# Editing a nanobody against a ribonuclease III domain-containing protein

The target is a ribonuclease III domain-containing protein from [Mycoplasma] cavipharyngis.

Target sequence: MNVTQKLRNFLNNLGLHHPNNLNYYLQAITHSSYTNEINSNYPSYDRLEFLGDDLVKKIISEHLFRLPNNLSEGDMSENMNKLIQESLIAKFAREIKLDQQILVGKSIQSLSYKTLSHCFKALIAAIYLDQKGEDFVRELINKTLLTRI

Starting nanobody, numbered sequentially along the chain: QVQLVESGGGLVQAGGSLRLSCAASRRTSNIYAMAWFRQAPGKEREFVAKIVSLDGSTTYGDSVKGRFTISRDKGKNTVYLQMDSLKPEDTAVYYCAADVTGRDGTGPEDYDYWGQGTQVTVSS

All structures and outcomes here come from computer predictions, and none has been measured in an experiment.

## S to F at position 29

Changing S to F at position 29, in CDR1, is predicted to strengthen binding. The old serine rests against target P43, whereas the phenylalanine makes no lasting contact. Next door, however, binder N30 gains a hydrogen bond to target Y42 and packing against Y42 and P43. The benefit may therefore be indirect, with the bulky ring changing how the loop sits. This mutant becomes the current lead.

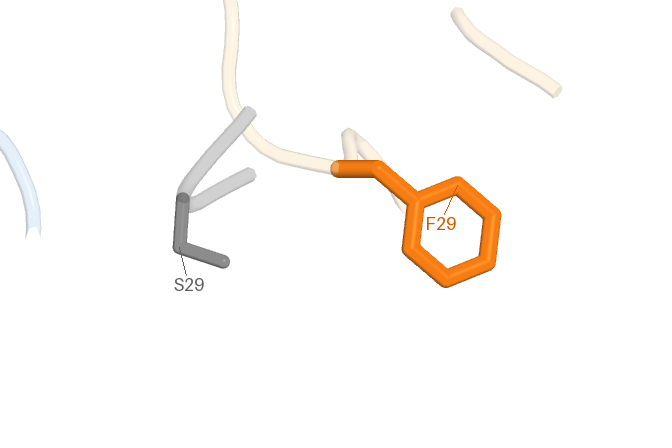
S to F at position 29, with the old binder overlaid on the new pose; close-ups show old side chains in gray, new ones in orange and any nearby target residues in blue. Throughout, dashed lines are the polar contacts of just the one model drawn; a bond that most other predictions lack is treated as absent in the text.

## N to M at position 30, D to M at 55, G to L at 102, D to N at 104

These edits, spread across all three CDRs, are predicted to weaken binding sharply. In the current lead, binder N30 hydrogen-bonds to target N23 and Y42, binder D104 hydrogen-bonds to target T4, and binder D55 and G102 only graze the surface. The mutant cannot be placed reliably on the target. Losing polar groups or crowding the interface could both contribute, but no single edit can be blamed.

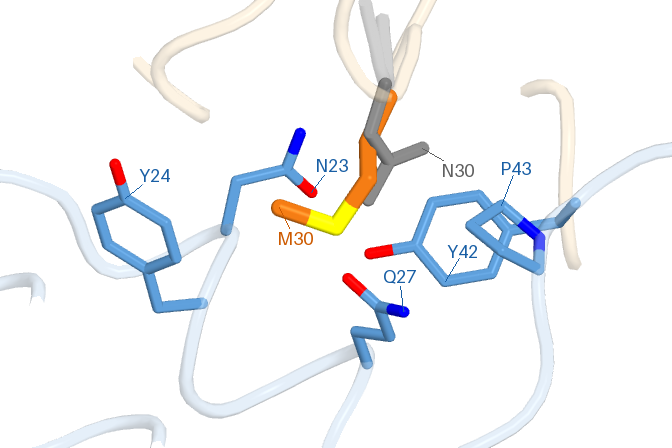
N to M at position 30, with target N23, Y24, Q27, Y42 and P43.

## T to I at position 58

Predicted binding is essentially unchanged by T to I at position 58. Neither side chain at this CDR2 site keeps contact with the target, so the extra hydrophobic surface has no evident partner. The current lead keeps its threonine.

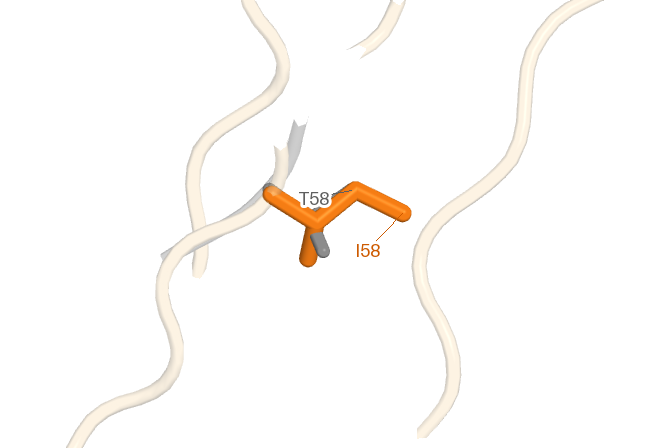
T to I at position 58, with no target residue close enough to draw.

## S to A at position 53

With S to A at position 53, also in CDR2, predicted binding stays about level. The hydrogen bond to target S40 comes from the backbone and survives the edit, suggesting that the serine hydroxyl is dispensable here. The edit is not carried forward.

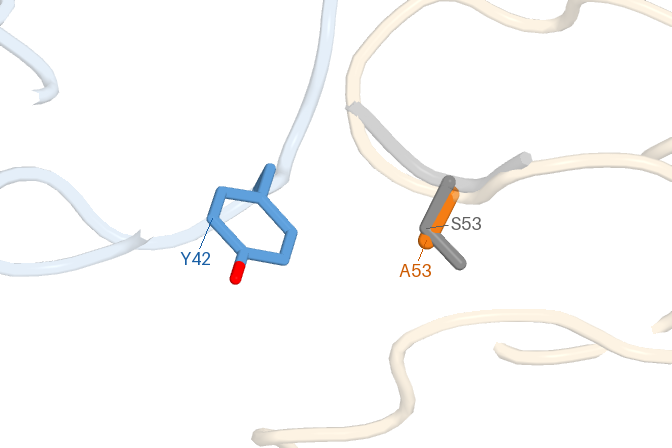
S to A at position 53, beside target Y42.

## D to L at position 55

The CDR2 edit D to L at position 55 is predicted to weaken binding. The aspartate only brushes target Y34 and I38, while the leucine packs against target V3. Contacts shift elsewhere too: binder L54 reaches target T30, G102 bonds to target R8, and Y32 trades packing on target T4 for a hydrogen bond. Meanwhile, binder N30 and S53 lose their hydrogen bonds to target Y42 and S40. The new contacts apparently fail to make up for a poorer fit along that target loop, so D55 stays.

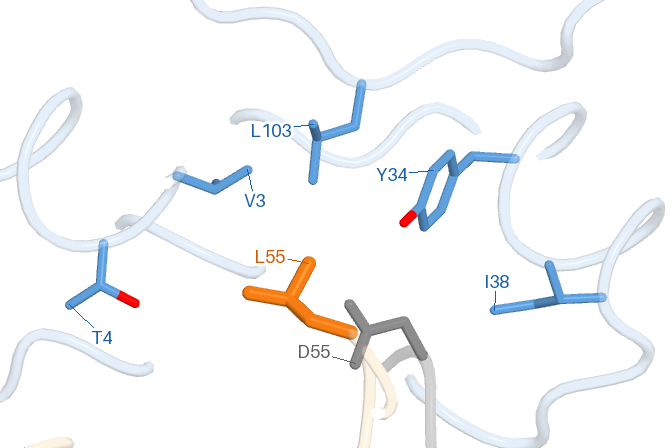
D to L at position 55, with target V3, T4, Y34, I38 and L103.

## I to Y at position 31, Y to F at 32, D to T at 55, S to I at 57

Together, these CDR1 and CDR2 edits are predicted to weaken binding greatly. Binder Y31 skims target N23 and Y42 just as the isoleucine does. F32 keeps the packing on target T4 and L26 but loses N23, T55 makes only glancing contact, and position 57 stays off the target. Binder N30 also lets go of target Y42, and S53 loses its bond to target S40. Which edit drives these losses is unclear, and the set is dropped.

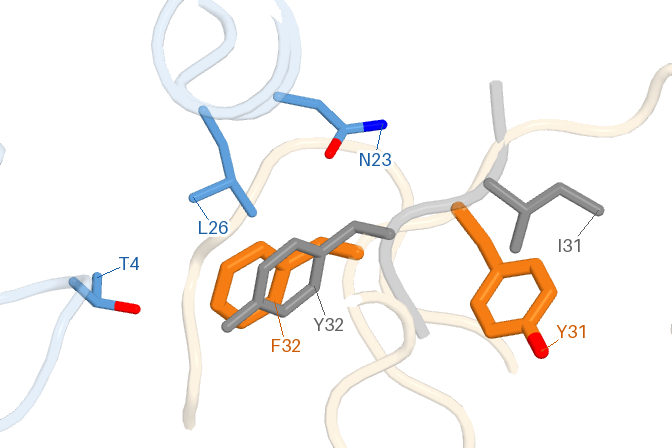
Y to F at position 32 and I to Y at position 31, with target T4, N23 and L26.

## Y to F at position 32, V to E at 52, L to I at 54, R to N at 103

A large drop in predicted binding follows this combination, which touches every CDR. Binder F32 still packs on target N23 and L26 but loses T4. I54 preserves the leucine's contacts, E52 finds no steady partner, and N103 grazes target R8. Binder G102 gains a backbone bond to R8, while N30 loses target Y42. These modest changes do not explain so large a drop, though an unpaired charge at position 52 could be costly. None of the edits is kept.

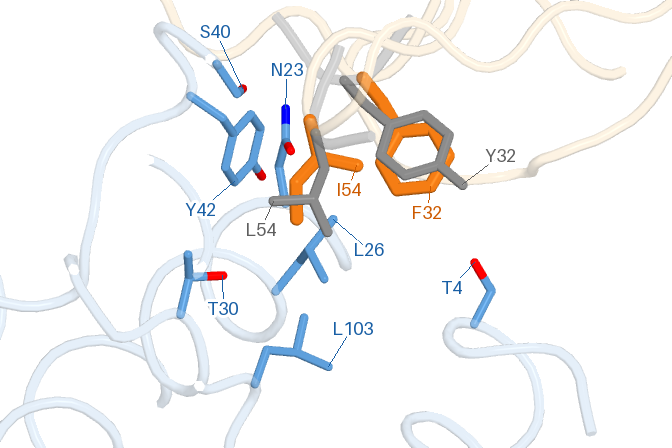
L to I at position 54 and Y to F at position 32, with target T4, N23, L26, T30, S40, Y42 and L103.

## S to P at position 57

Putting P in place of S at position 57 is predicted to weaken binding severely, although neither residue holds the target. Binder N30 swaps target Y42 for a hydrogen bond to Q27, Y32 loses its packing on target T4, and framework G75 gains a backbone bond to target N41. Proline restricts the backbone and lacks an amide hydrogen, so it may distort CDR2 and shift the whole binder. The serine stays.

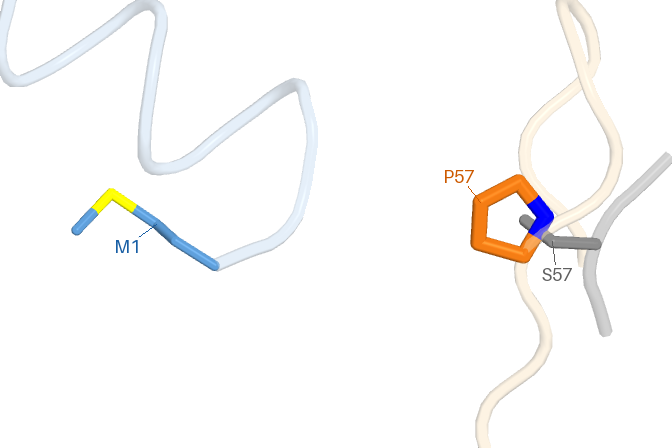
S to P at position 57, near target M1.

## L to N at position 54

On its own, L to N at position 54 is predicted to weaken binding drastically. This CDR2 leucine nestles among target L26, Y34 and Y42 while its backbone bonds to S40. With asparagine, no dependable pose emerges. A polar amide of similar size is probably a poor match for that hydrophobic and aromatic patch, so the current lead keeps L54.

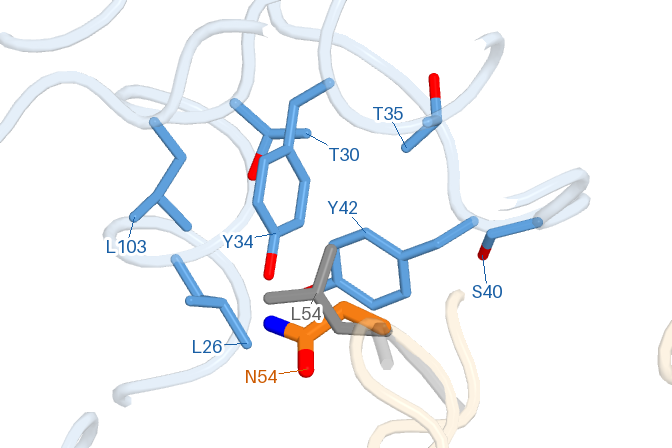
L to N at position 54, overlaid on the earlier pose, with target L26, T30, Y34, T35, S40, Y42 and L103.

## V to D at position 52, L to I at 54, G to D at 56, P to L at 108

This set of CDR2 and CDR3 edits is predicted to weaken binding heavily, and it is discarded. Of the original residues, only binder L54 steadily contacts the target, and the mutant's placement is too uncertain to read. Isoleucine has already shown that it can make the leucine's contacts, so the added charges, or the loss of loop-shaping glycine and proline, are also plausible causes.

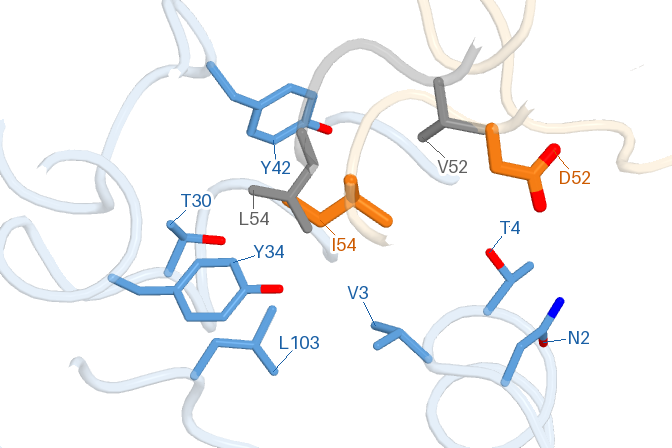
L to I at position 54 and V to D at position 52, with target N2, V3, T4, T30, Y34, Y42 and L103.

## N to F at position 30, Y to R at 32, L to I at 54, D to N at 104

Binding is predicted to be much weaker with these edits across the three CDRs. Every replaced residue contacts the target in the current lead, and the mutant has no trustworthy pose. Arginine brings a charge where binder Y32 lies against target L26, and phenylalanine cannot reproduce the side-chain hydrogen bonding of binder N30. Their separate effects are unknown, and the current lead stands.

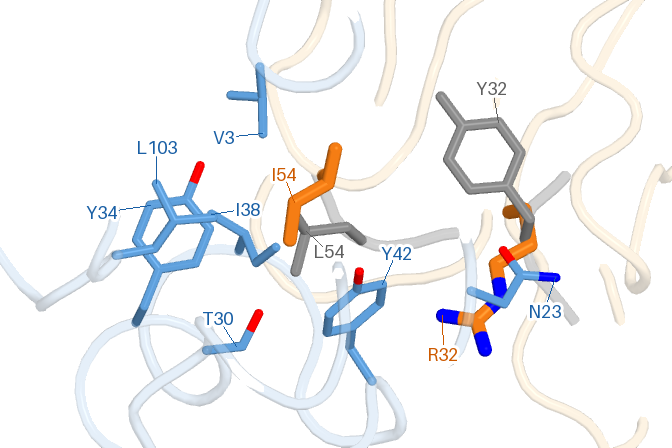
L to I at position 54 and Y to R at position 32, with target V3, N23, T30, Y34, I38, Y42 and L103.

## S to A at position 57

S to A at position 57 makes little difference to predicted binding and is not adopted. Alanine also stays clear of the target, though binder G75 picks up a backbone bond to target N41. Since the hydroxyl can go without apparent cost, proline's effect here probably comes from its backbone constraints.

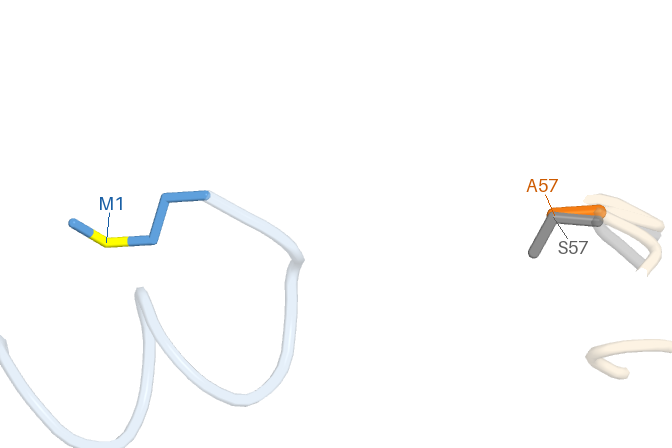
S to A at position 57, near target M1.

## G to D at position 102

The CDR3 edit G to D at position 102 is predicted to weaken binding substantially. The glycine lightly touches target T4, R8, N21, L22 and N23, and the aspartate mutant has no reliable pose despite that nearby arginine. There may be too little room for a side chain, or the loop may need glycine's flexibility. Either would fit the earlier mutant containing L102. The glycine stays.

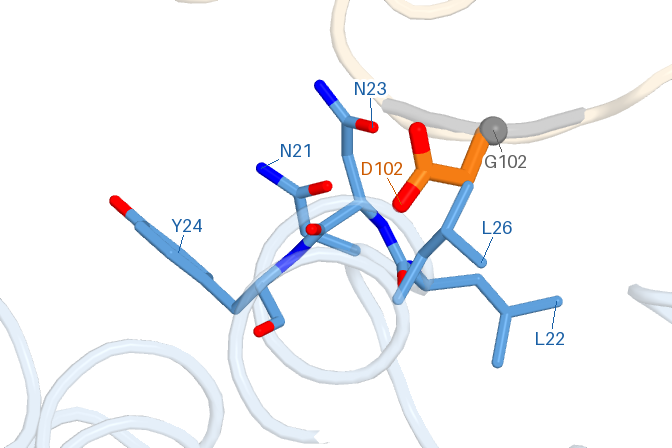
G to D at position 102, overlaid on the earlier pose, with target N21, L22, N23, Y24 and L26.

## V to F at position 52

Changing V to F at position 52, in CDR2, is predicted to strengthen binding. Valine makes no steady contact, but the larger ring reaches target V3 and L26, probably extending the hydrophobic contact around binder L54. Binder Y32 adds a hydrogen bond to target T4 and packing on L22, and N30 now packs on target N23. The contacts of binder N30 with target Y42 and the bond from S53 to target S40 disappear, so neither seems essential. This mutant is now the current lead.

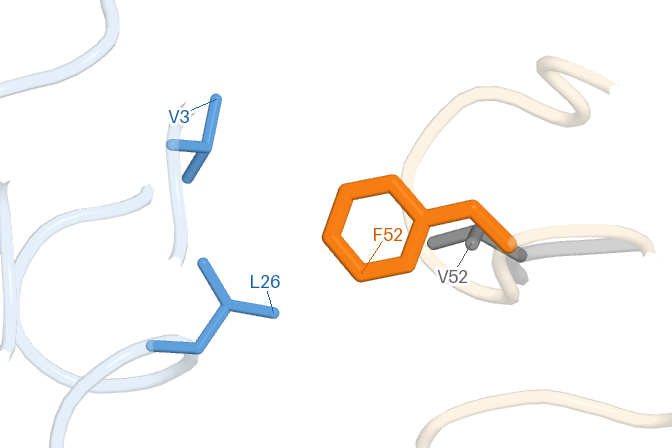
V to F at position 52, with target V3 and L26.

## F to Y at position 52, S to Q at 53, L to V at 54, R to E at 103

These CDR2 and CDR3 edits are predicted to weaken binding steeply and are set aside. In the current lead, binder F52, S53 and L54 pack on a patch formed by target V3, L26, Y34 and Y42, while binder R103 grazes target R8. The mutant gives no convincing pose. An added hydroxyl at 52 and a shorter side chain at 54 could spoil that packing, but neither is tested alone.

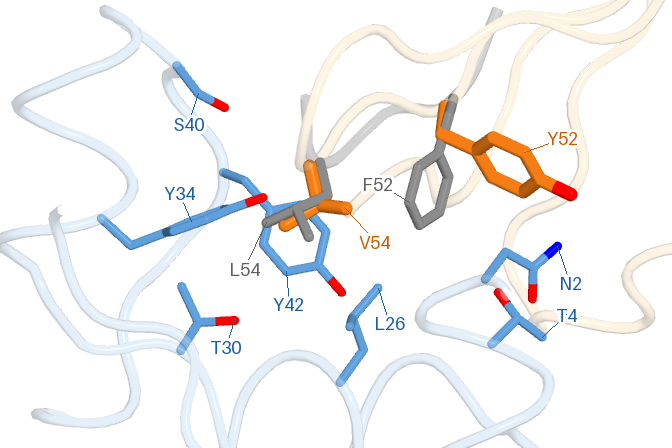
L to V at position 54 and F to Y at position 52, with target N2, T4, L26, T30, Y34, S40 and Y42.

## F to Y at position 29, N to G at 30, I to W at 31, Y to F at 32

Rewriting this stretch of CDR1 is predicted to strengthen binding, and all four edits enter the current lead. Binder Y29 packs on target N41, where the phenylalanine has no partner. G30 gives up packing on target N23 but keeps the backbone bond, and W31 only skims N23 and Y42. F32 holds target N23 and L26 while releasing T4 and L22.

Elsewhere, framework K74 gains a hydrogen bond to target N39. Binder T101 gains packing on target N21 and a backbone bond to N23, while G102 loses its bond to target R8. The binder may be seating better overall, but the credit belongs to the group, especially as F32 also appears in mutants with much weaker predicted binding.

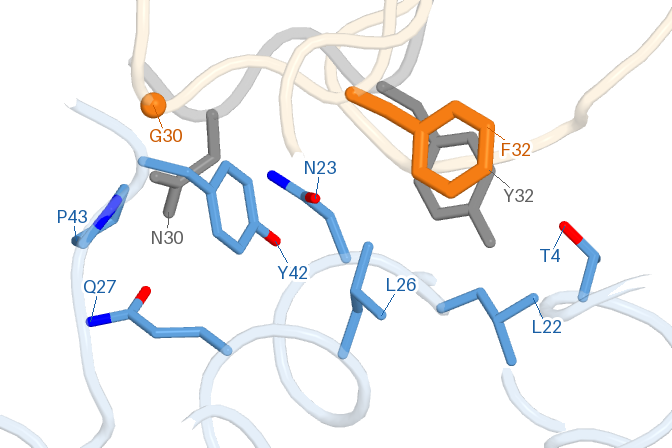
Y to F at position 32 and N to G at position 30, with target T4, L22, N23, L26, Q27, Y42 and P43.

## V to S at position 100

In CDR3, V to S at position 100 is predicted to weaken binding. The valine's backbone hydrogen-bonds to target N23, whereas the serine merely brushes N21 and N23. Serine has the same backbone atoms, so the branched valine probably helps hold them in place. V100 is retained.

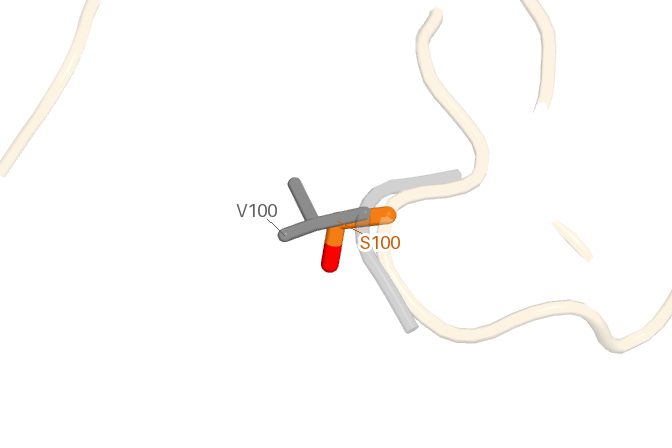
V to S at position 100, with no target residue close enough to draw.

## Y to Q at position 29, F to H at 32, L to Y at 54, D to L at 55

Predicted binding falls a long way with these CDR1 and CDR2 edits, so they are dropped. They replace the binder's ring against target N41, make the ring against target L26 more polar, and put a bulkier residue between target Y34 and Y42. No credible pose results. L55 is unfavorable alone in an earlier design, but its share here is unknown.

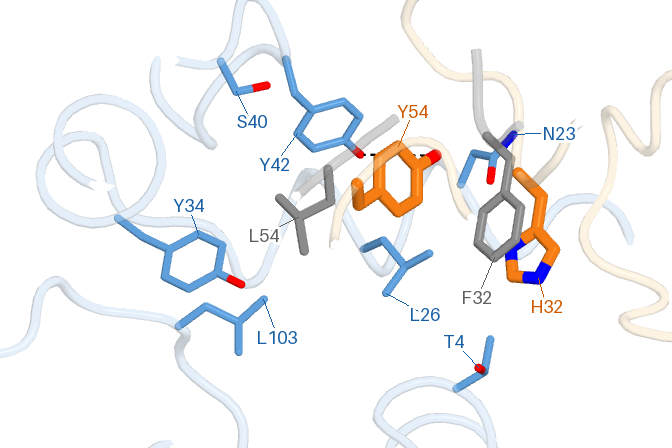
L to Y at position 54 and F to H at position 32, with target T4, N23, L26, Y34, S40, Y42 and L103.

## The final design and what this target wants

The best design overall carries Y29, G30, W31, F32 and F52. It is predicted to bind far more strongly than the starting nanobody, with a confidently modelled interface.

Final sequence: QVQLVESGGGLVQAGGSLRLSCAASRRTYGWFAMAWFRQAPGKEREFVAKIFSLDGSTTYGDSVKGRFTISRDKGKNTVYLQMDSLKPEDTAVYYCAADVTGRDGTGPEDYDYWGQGTQVTVSS

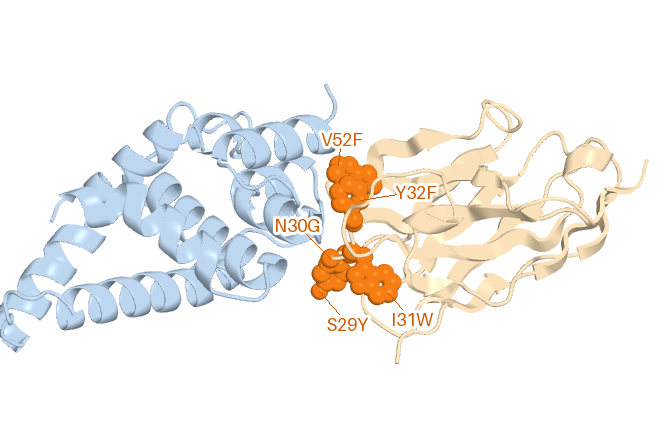
The final complex, with the target in pale blue, the binder in pale orange and side chains that differ from the start as orange spheres.

The predictions favor a hydrophobic center around target L26. Binder F32, F52 and L54 all meet it, with F52 extending to target V3 and L54 to Y34 and Y42. Phenylalanine at 52 and leucine at 54 have the clearest support, since each is tested by a single edit.

Around that center, they favor backbone hydrogen bonds from binder G30, V100 and T101 to target L22 or N23, and from L54 to target S40. Branched V100 and tiny G102 seem to support this fit. At the edges, an aromatic residue at binder position 29 is favored, while K74 and D104 supply polar partners for target N39 and T4.

The edits to avoid, according to the predictions, are asparagine at 54, leucine at 55, proline at 57, serine at 100 and aspartate at 102. Charges at 32 or 52 and large hydrophobic residues at 30 also look unfavorable, though only in combined edits. Alanine at 53 or 57 and isoleucine at 58 are tolerated but bring no predicted gain.